Client: My target is an acyl carrier protein from Micrococcales: MDDGRLRETVLRVLGEVAPEVDVSDVDPGEDLREQFDLDSMDILNLAIGLFQATGVEIPEKDYRQIVTVDGCVDYLARTAGSS

The starting nanobody is: QVQLQESGGGLVQAGGSLRLSCAAAGRISLIYRMGWFRQAPGKEREFVGTMIWSSGRTYYADSVKGRFIISRDNAKNTVYLQMNSLKPEDTAVYYCAAFVVNLALPTSNWYWGQGTQVTVSS

How does it sit on the target?

Consultant: Every structure and outcome here is a computed prediction, not a laboratory measurement. Numbering is sequential along each chain, with no antibody scheme.

The nanobody covers an acidic patch and a neighboring helical surface. Binder R33 in CDR1 forms salt bridges with target E20 and D42, and binder R57 in CDR2 pairs with target D37. Framework residues F37 and F47 rest against target P19. In CDR3, F99, L103 and P106 lie along the target's helices, S108 reaches target Q52, and W110 meets target E16 and P19.

Client: Take T107S with S108F, in CDR3. Binder T107 grazes target I48 and Q52, while S108 hydrogen-bonds to Q52 through both backbone and side chain. Quick sanity check: predicted gain, loss, or wash?

Consultant: Gain, making this the best design so far. F108 keeps the backbone bond and packs against target E16, V17, I48 and G49, while S107 stays peripheral. Covering that largely nonpolar surface probably helps, though this variant alone cannot separate the mutations.

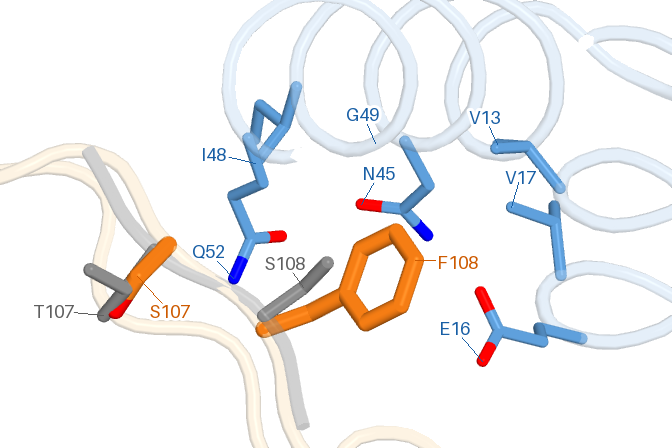
S108F and T107S near target E16, V17, I48, G49 and Q52, with old side chains gray, new ones orange and target residues blue. These views use one predicted model apiece and draw its polar contacts as dashes; a bond that most other predictions lack is treated as absent in the text.

Client: Binder R33 pairs with target E20 and D42. Does predicted binding survive R33K intact?

Consultant: No, it weakens, so R33 stays. Lysine keeps the D42 bridge and bonds to the backbone of target V17, but loses E20. Arginine's broader charged head seems better at spanning both acids.

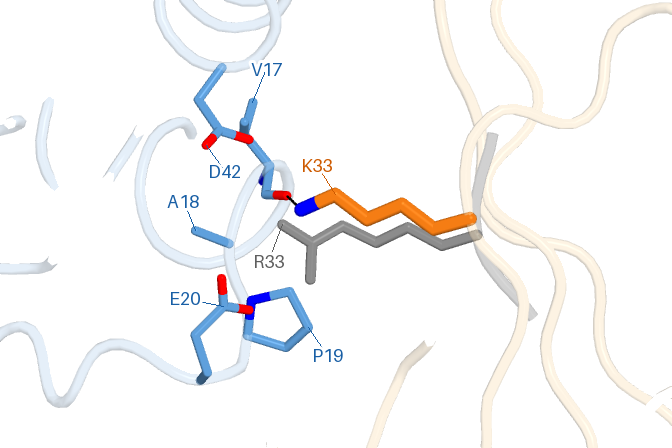
R33K near target V17, E20 and D42.

Client: Suppose R33K, at those same acids, comes with F108D, replacing the ring against target V17 and I48. Is that worth synthesizing for tighter binding?

Consultant: No, it is predicted to bind far worse, with no reliable placement on the target. The loss exceeds that of R33K alone, plausibly because aspartate puts a negative charge on nonpolar surface beside target E16.

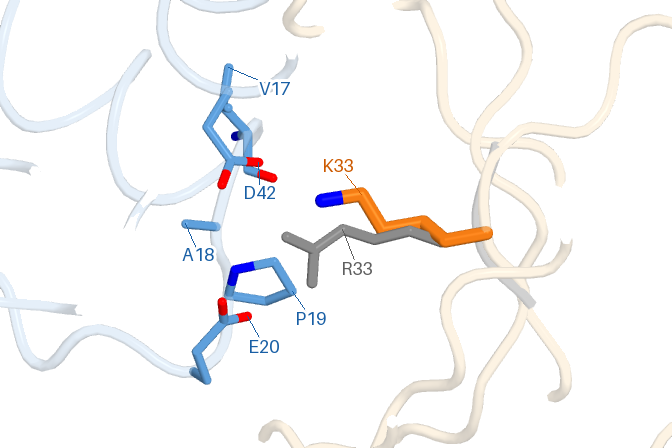
R33K laid onto the earlier design's pose, near target V17, E20 and D42.

Client: Binder P106 rests on target I48 and F51, and F108 covers target E16, V17, I48 and G49. Is P106L with F108V a computed gain, loss, or wash?

Consultant: A wash, and neither is kept. L106 retains F51, while V108 retains I48 and the backbone bond to target Q52. A smaller hydrophobic residue at 108 appears adequate, at least alongside L106.

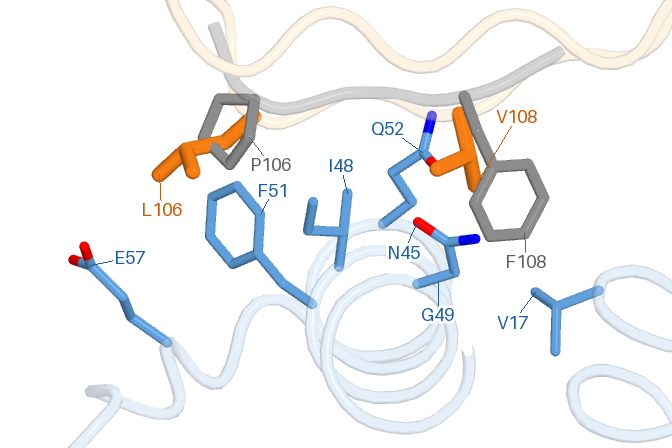
F108V and P106L near target V17, I48, F51 and Q52.

Client: Binder Y32 in CDR1 lies against target M41, and S107 skims target I48 and Q52. Is binding expected to survive Y32T with S107A?

Consultant: It is expected to weaken, so both are dropped. T32 still meets M41, A107 packs against Q52, and binder R33 and Y59 even gain contacts. The contacts don't explain this loss, and neither mutation can be singled out.

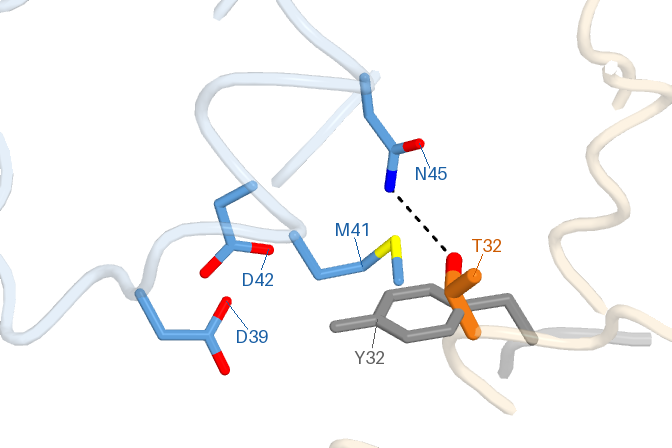
Y32T near target D39, M41, D42 and N45.

Client: Binder W110 hydrogen-bonds to the backbone of target E16 and leans on P19. Is W110F worth making if I want tighter binding?

Consultant: No, predicted binding is far worse, and no dependable bound arrangement emerges. Phenylalanine is smaller and lacks tryptophan's ring NH, so it presumably cannot combine that hydrogen bond with packing against proline.

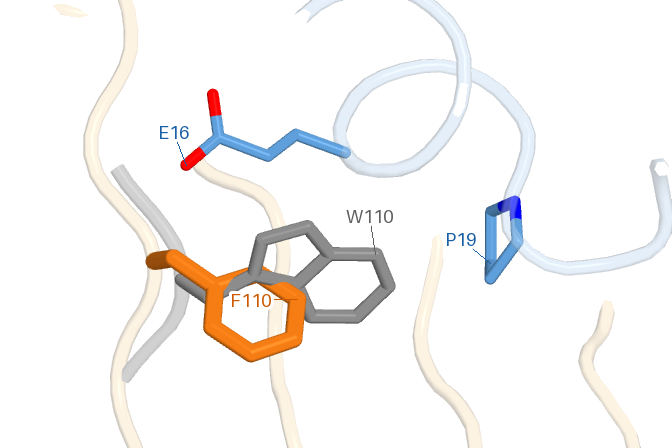
W110F laid onto the earlier design's pose, beside target E16 and P19.

Client: Binder S107 only brushes target I48 and Q52. Quick check on S107G: modelled gain, loss, or wash?

Consultant: A large loss, with the complex too uncertain to read contacts from. Such light contact hardly accounts for it. Glycine may make CDR3 too flexible to hold the neighboring P106 and F108 in place.

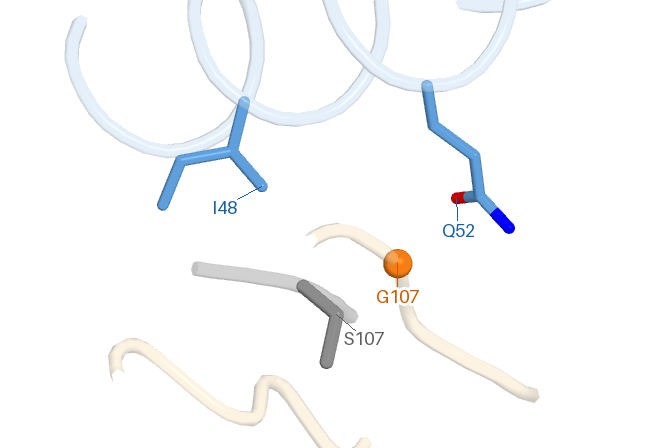
S107G near target I48 and Q52.

Client: S107T restores the original threonine at that same spot by target I48 and Q52. Does predicted binding come through intact?

Consultant: Yes, about unchanged, and S107 is retained. Threonine makes the same glancing contacts. Since this variant differs from the start only by S108F, the earlier predicted gain traces to the phenylalanine.

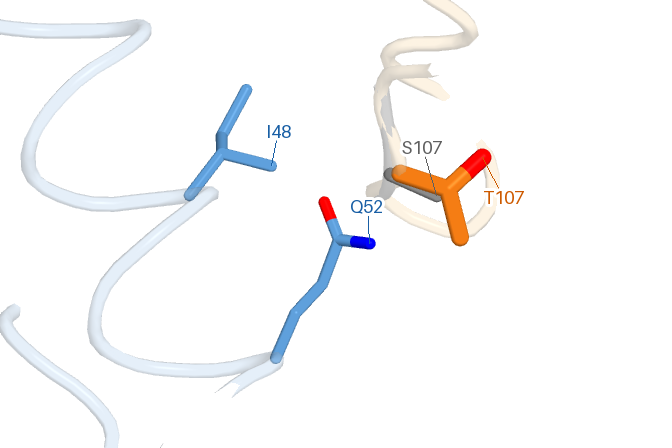
S107T near target I48 and Q52.

Client: Binder I52 in CDR2 has no consistent contact with the target. Is I52K worth synthesizing?

Consultant: Yes, likely worth it: predicted binding improves, and this becomes the best design so far. K52 forms salt bridges with target D39 and D42, and binder Y59 gains a hydrogen bond to target D37. A long, positive side chain apparently reaches acids that isoleucine cannot use.

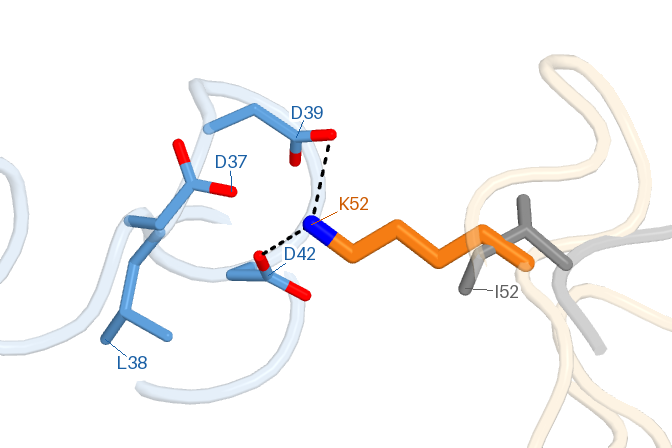
I52K near target D37, L38, D39 and D42.

Client: Back to binder W110, which holds the backbone of target E16 and covers P19. Is W110H a predicted gain, loss, or wash?

Consultant: A large loss. Histidine keeps the backbone bond but packs against E16 instead of P19, and binder F99 trades target V17 and N45 for P19. The hydrogen bond alone seems insufficient. Taken with W110F, this suggests the site needs both tryptophan's donor and its broad ring.

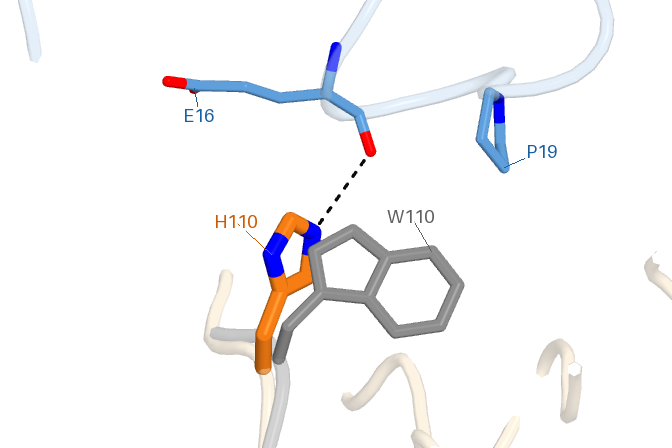
W110H beside target E16 and P19.

Client: In the best design so far, binder L103 lightly touches target L44 and I48, and S107 rests on target Q52. Does computed binding survive L103V with S107V?

Consultant: Yes, intact but no better, so neither is adopted. V103 grazes L44 and I48, and V107 grazes I48 and Q52. Binder V101 gains packing against target N45, while F99 loses target V17. The mutated positions probably tolerate valine because little of either is buried against the target.

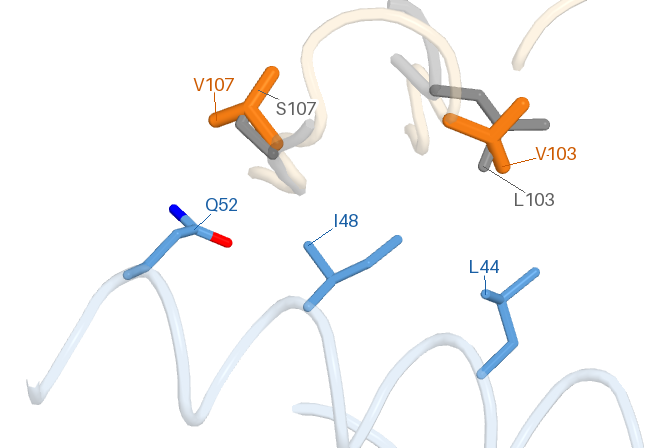
S107V and L103V near target L44, I48 and Q52.

Client: What about S107D with F108S? Binder S107 meets target Q52, and F108 spreads over the helical patch around target V17 and I48. Worth making?

Consultant: No, it is expected to bind far worse. D107 makes only faint contact, and S108 hydrogen-bonds to Q52 but leaves the patch uncovered. New bonds from binder Y32 to target D39 and D42 don't compensate. Lost packing and extra negative charge near an acidic target could both contribute.

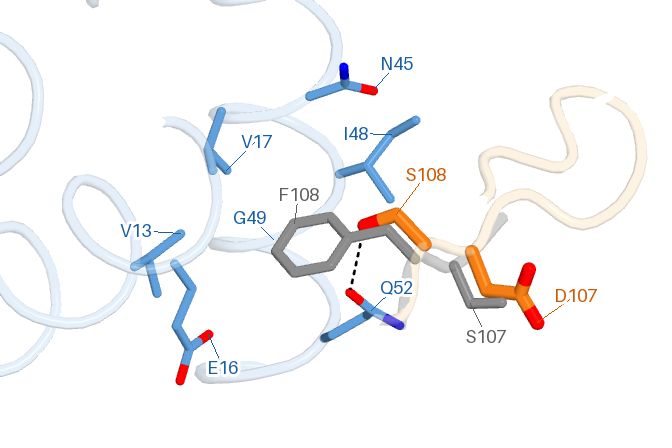
F108S and S107D near target E16, V17, I48, G49 and Q52.

Client: Binder K52 pairs with target D39 and D42, and F99 sits against target V17 and N45. K52R with F99Y: gain, loss, or wash in the predictions?

Consultant: A large loss, although both are conservative. R52 keeps the salt bridges, Y99 keeps N45 but loses V17, and binder S107 slips off target Q52. Tyrosine's hydroxyl may fit poorly near V17, or arginine may crowd its site; the pair leaves that open.

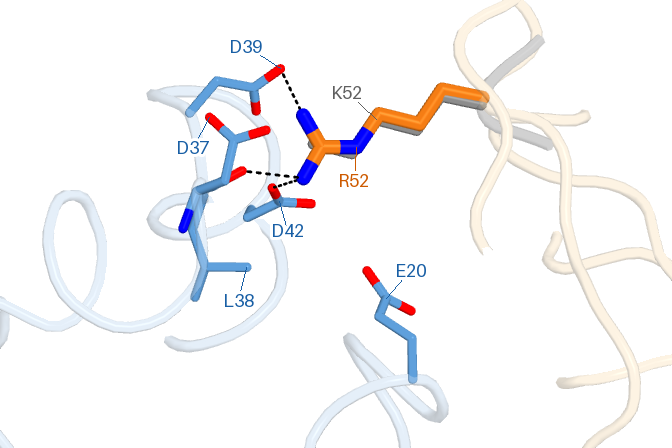
K52R near target E20, D37, D39 and D42.

Client: Consider K52L with L103N, replacing the lysine at target D39 and D42 and the leucine skimming target L44 and I48. Does modelled binding hold up?

Consultant: No, it weakens sharply. L52 only grazes D39, and N103 stays marginal. Binder Y59 also loses target D37, and F99 loses target V17. The missing salt bridges are the likeliest cause, though L103N may contribute.

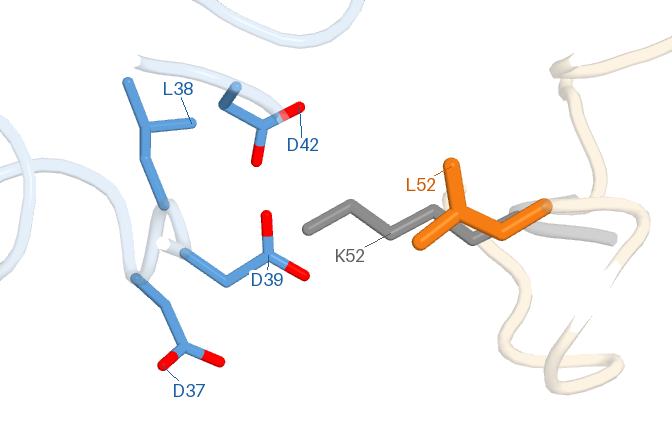
K52L near target D37, D39 and D42.

Client: Binder R33 now bonds to the backbone of target V17 as well as bridging E20 and D42. Is R33A worth synthesizing for tighter binding?

Consultant: No, it is predicted to bind worse. Alanine makes no lasting contact, binder K52 loses its bridge to target D39, and Y59 loses its bond to target D37. Arginine therefore seems to steady the surrounding polar network too.

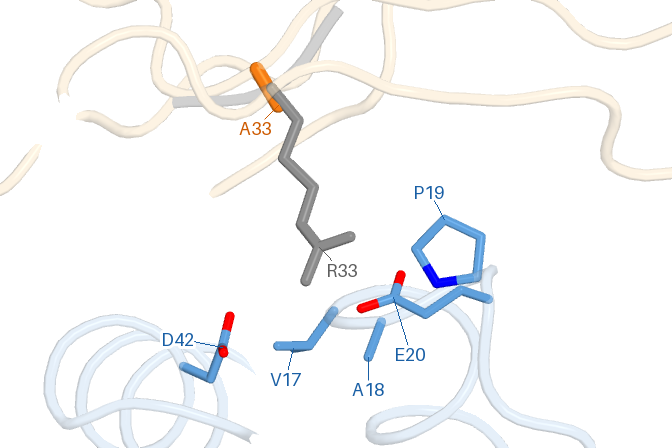
R33A near target V17, E20 and D42.

Client: Binder K52 bridges target D39 and D42, while V101 in CDR3 just reaches target N45 and I48. Is K52N with V101S an expected gain, loss, or wash?

Consultant: A large loss. N52 hydrogen-bonds to D39 and S101 to N45, but the lysine's salt bridges disappear, as does the bond from binder Y59 to target D37. A neutral hydrogen bond probably cannot replace the charge at 52, although the serine's share is unknown.

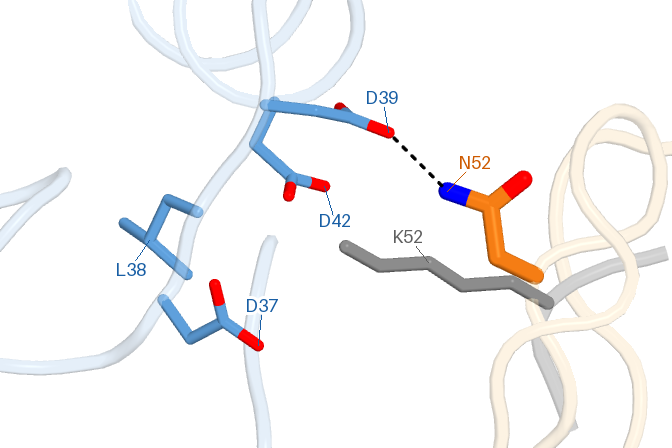
K52N near target D37, D39 and D42.

Client: Binder V101 has that light touch on target N45 and I48, and N109, also in CDR3, has no stable target contact. Does predicted binding survive V101T with N109R?

Consultant: Yes, and it improves, so both are kept. T101 hydrogen-bonds to N45 and packs against it, while R109 has no steady partner. Binder R33 adds contact with target A18, and K52 with target D39 and the D37 backbone. Threonine offers a hydroxyl on a valine-like shape, and arginine may add long-range attraction to the acidic target. Either could be responsible.

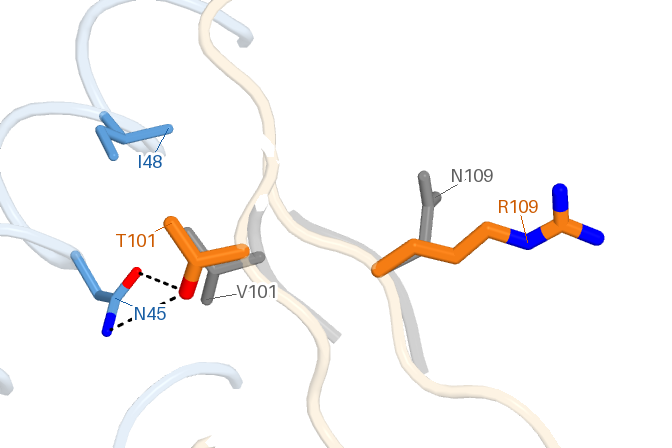
V101T and N109R, shown with target N45 and I48.

Client: Which design comes out best overall?

Consultant: That variant, which carries I52K, V101T, T107S, S108F and N109R. It is predicted to bind far better than the start, with a confidently modelled interface. Its sequence is: QVQLQESGGGLVQAGGSLRLSCAAAGRISLIYRMGWFRQAPGKEREFVGTMKWSSGRTYYADSVKGRFIISRDNAKNTVYLQMNSLKPEDTAVYYCAAFVTNLALPSFRWYWGQGTQVTVSS

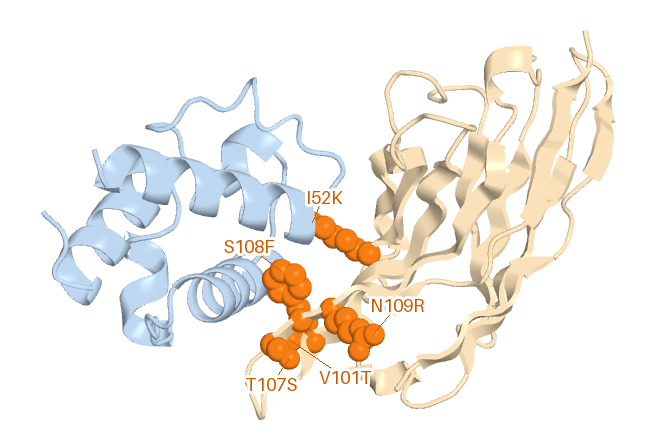
The whole final complex, with the target pale blue, the binder pale orange and side chains that differ from the start as orange spheres.

Client: So what does this target want from a binder?

Consultant: The predictions favor positive side chains facing target E20, D37, D39 and D42, supplied here by binder R33, K52 and R57. Shape seems to matter as well as charge: lysine is a poorer choice at 33, and every variant replacing K52 fares much worse, even with arginine, though each carries a second mutation.

They also favor hydrophobic cover over target V17, I48 and G49, which binder F108 provides; valine there holds up when paired with L106. At binder 110 they favor tryptophan, which both bonds to the backbone of target E16 and covers P19. Binder F37 and F47 also meet P19 but, like R57, are never varied. Binder Y32 and F99 look worth keeping, and T101 with R109 worth adding, on evidence from paired mutations only.

Binder positions 103 and 107 appear to tolerate modest changes such as valine. The predictions argue against glycine at 107, serine or aspartate at 108, smaller rings at 110, and removing positive charge from 33 or 52.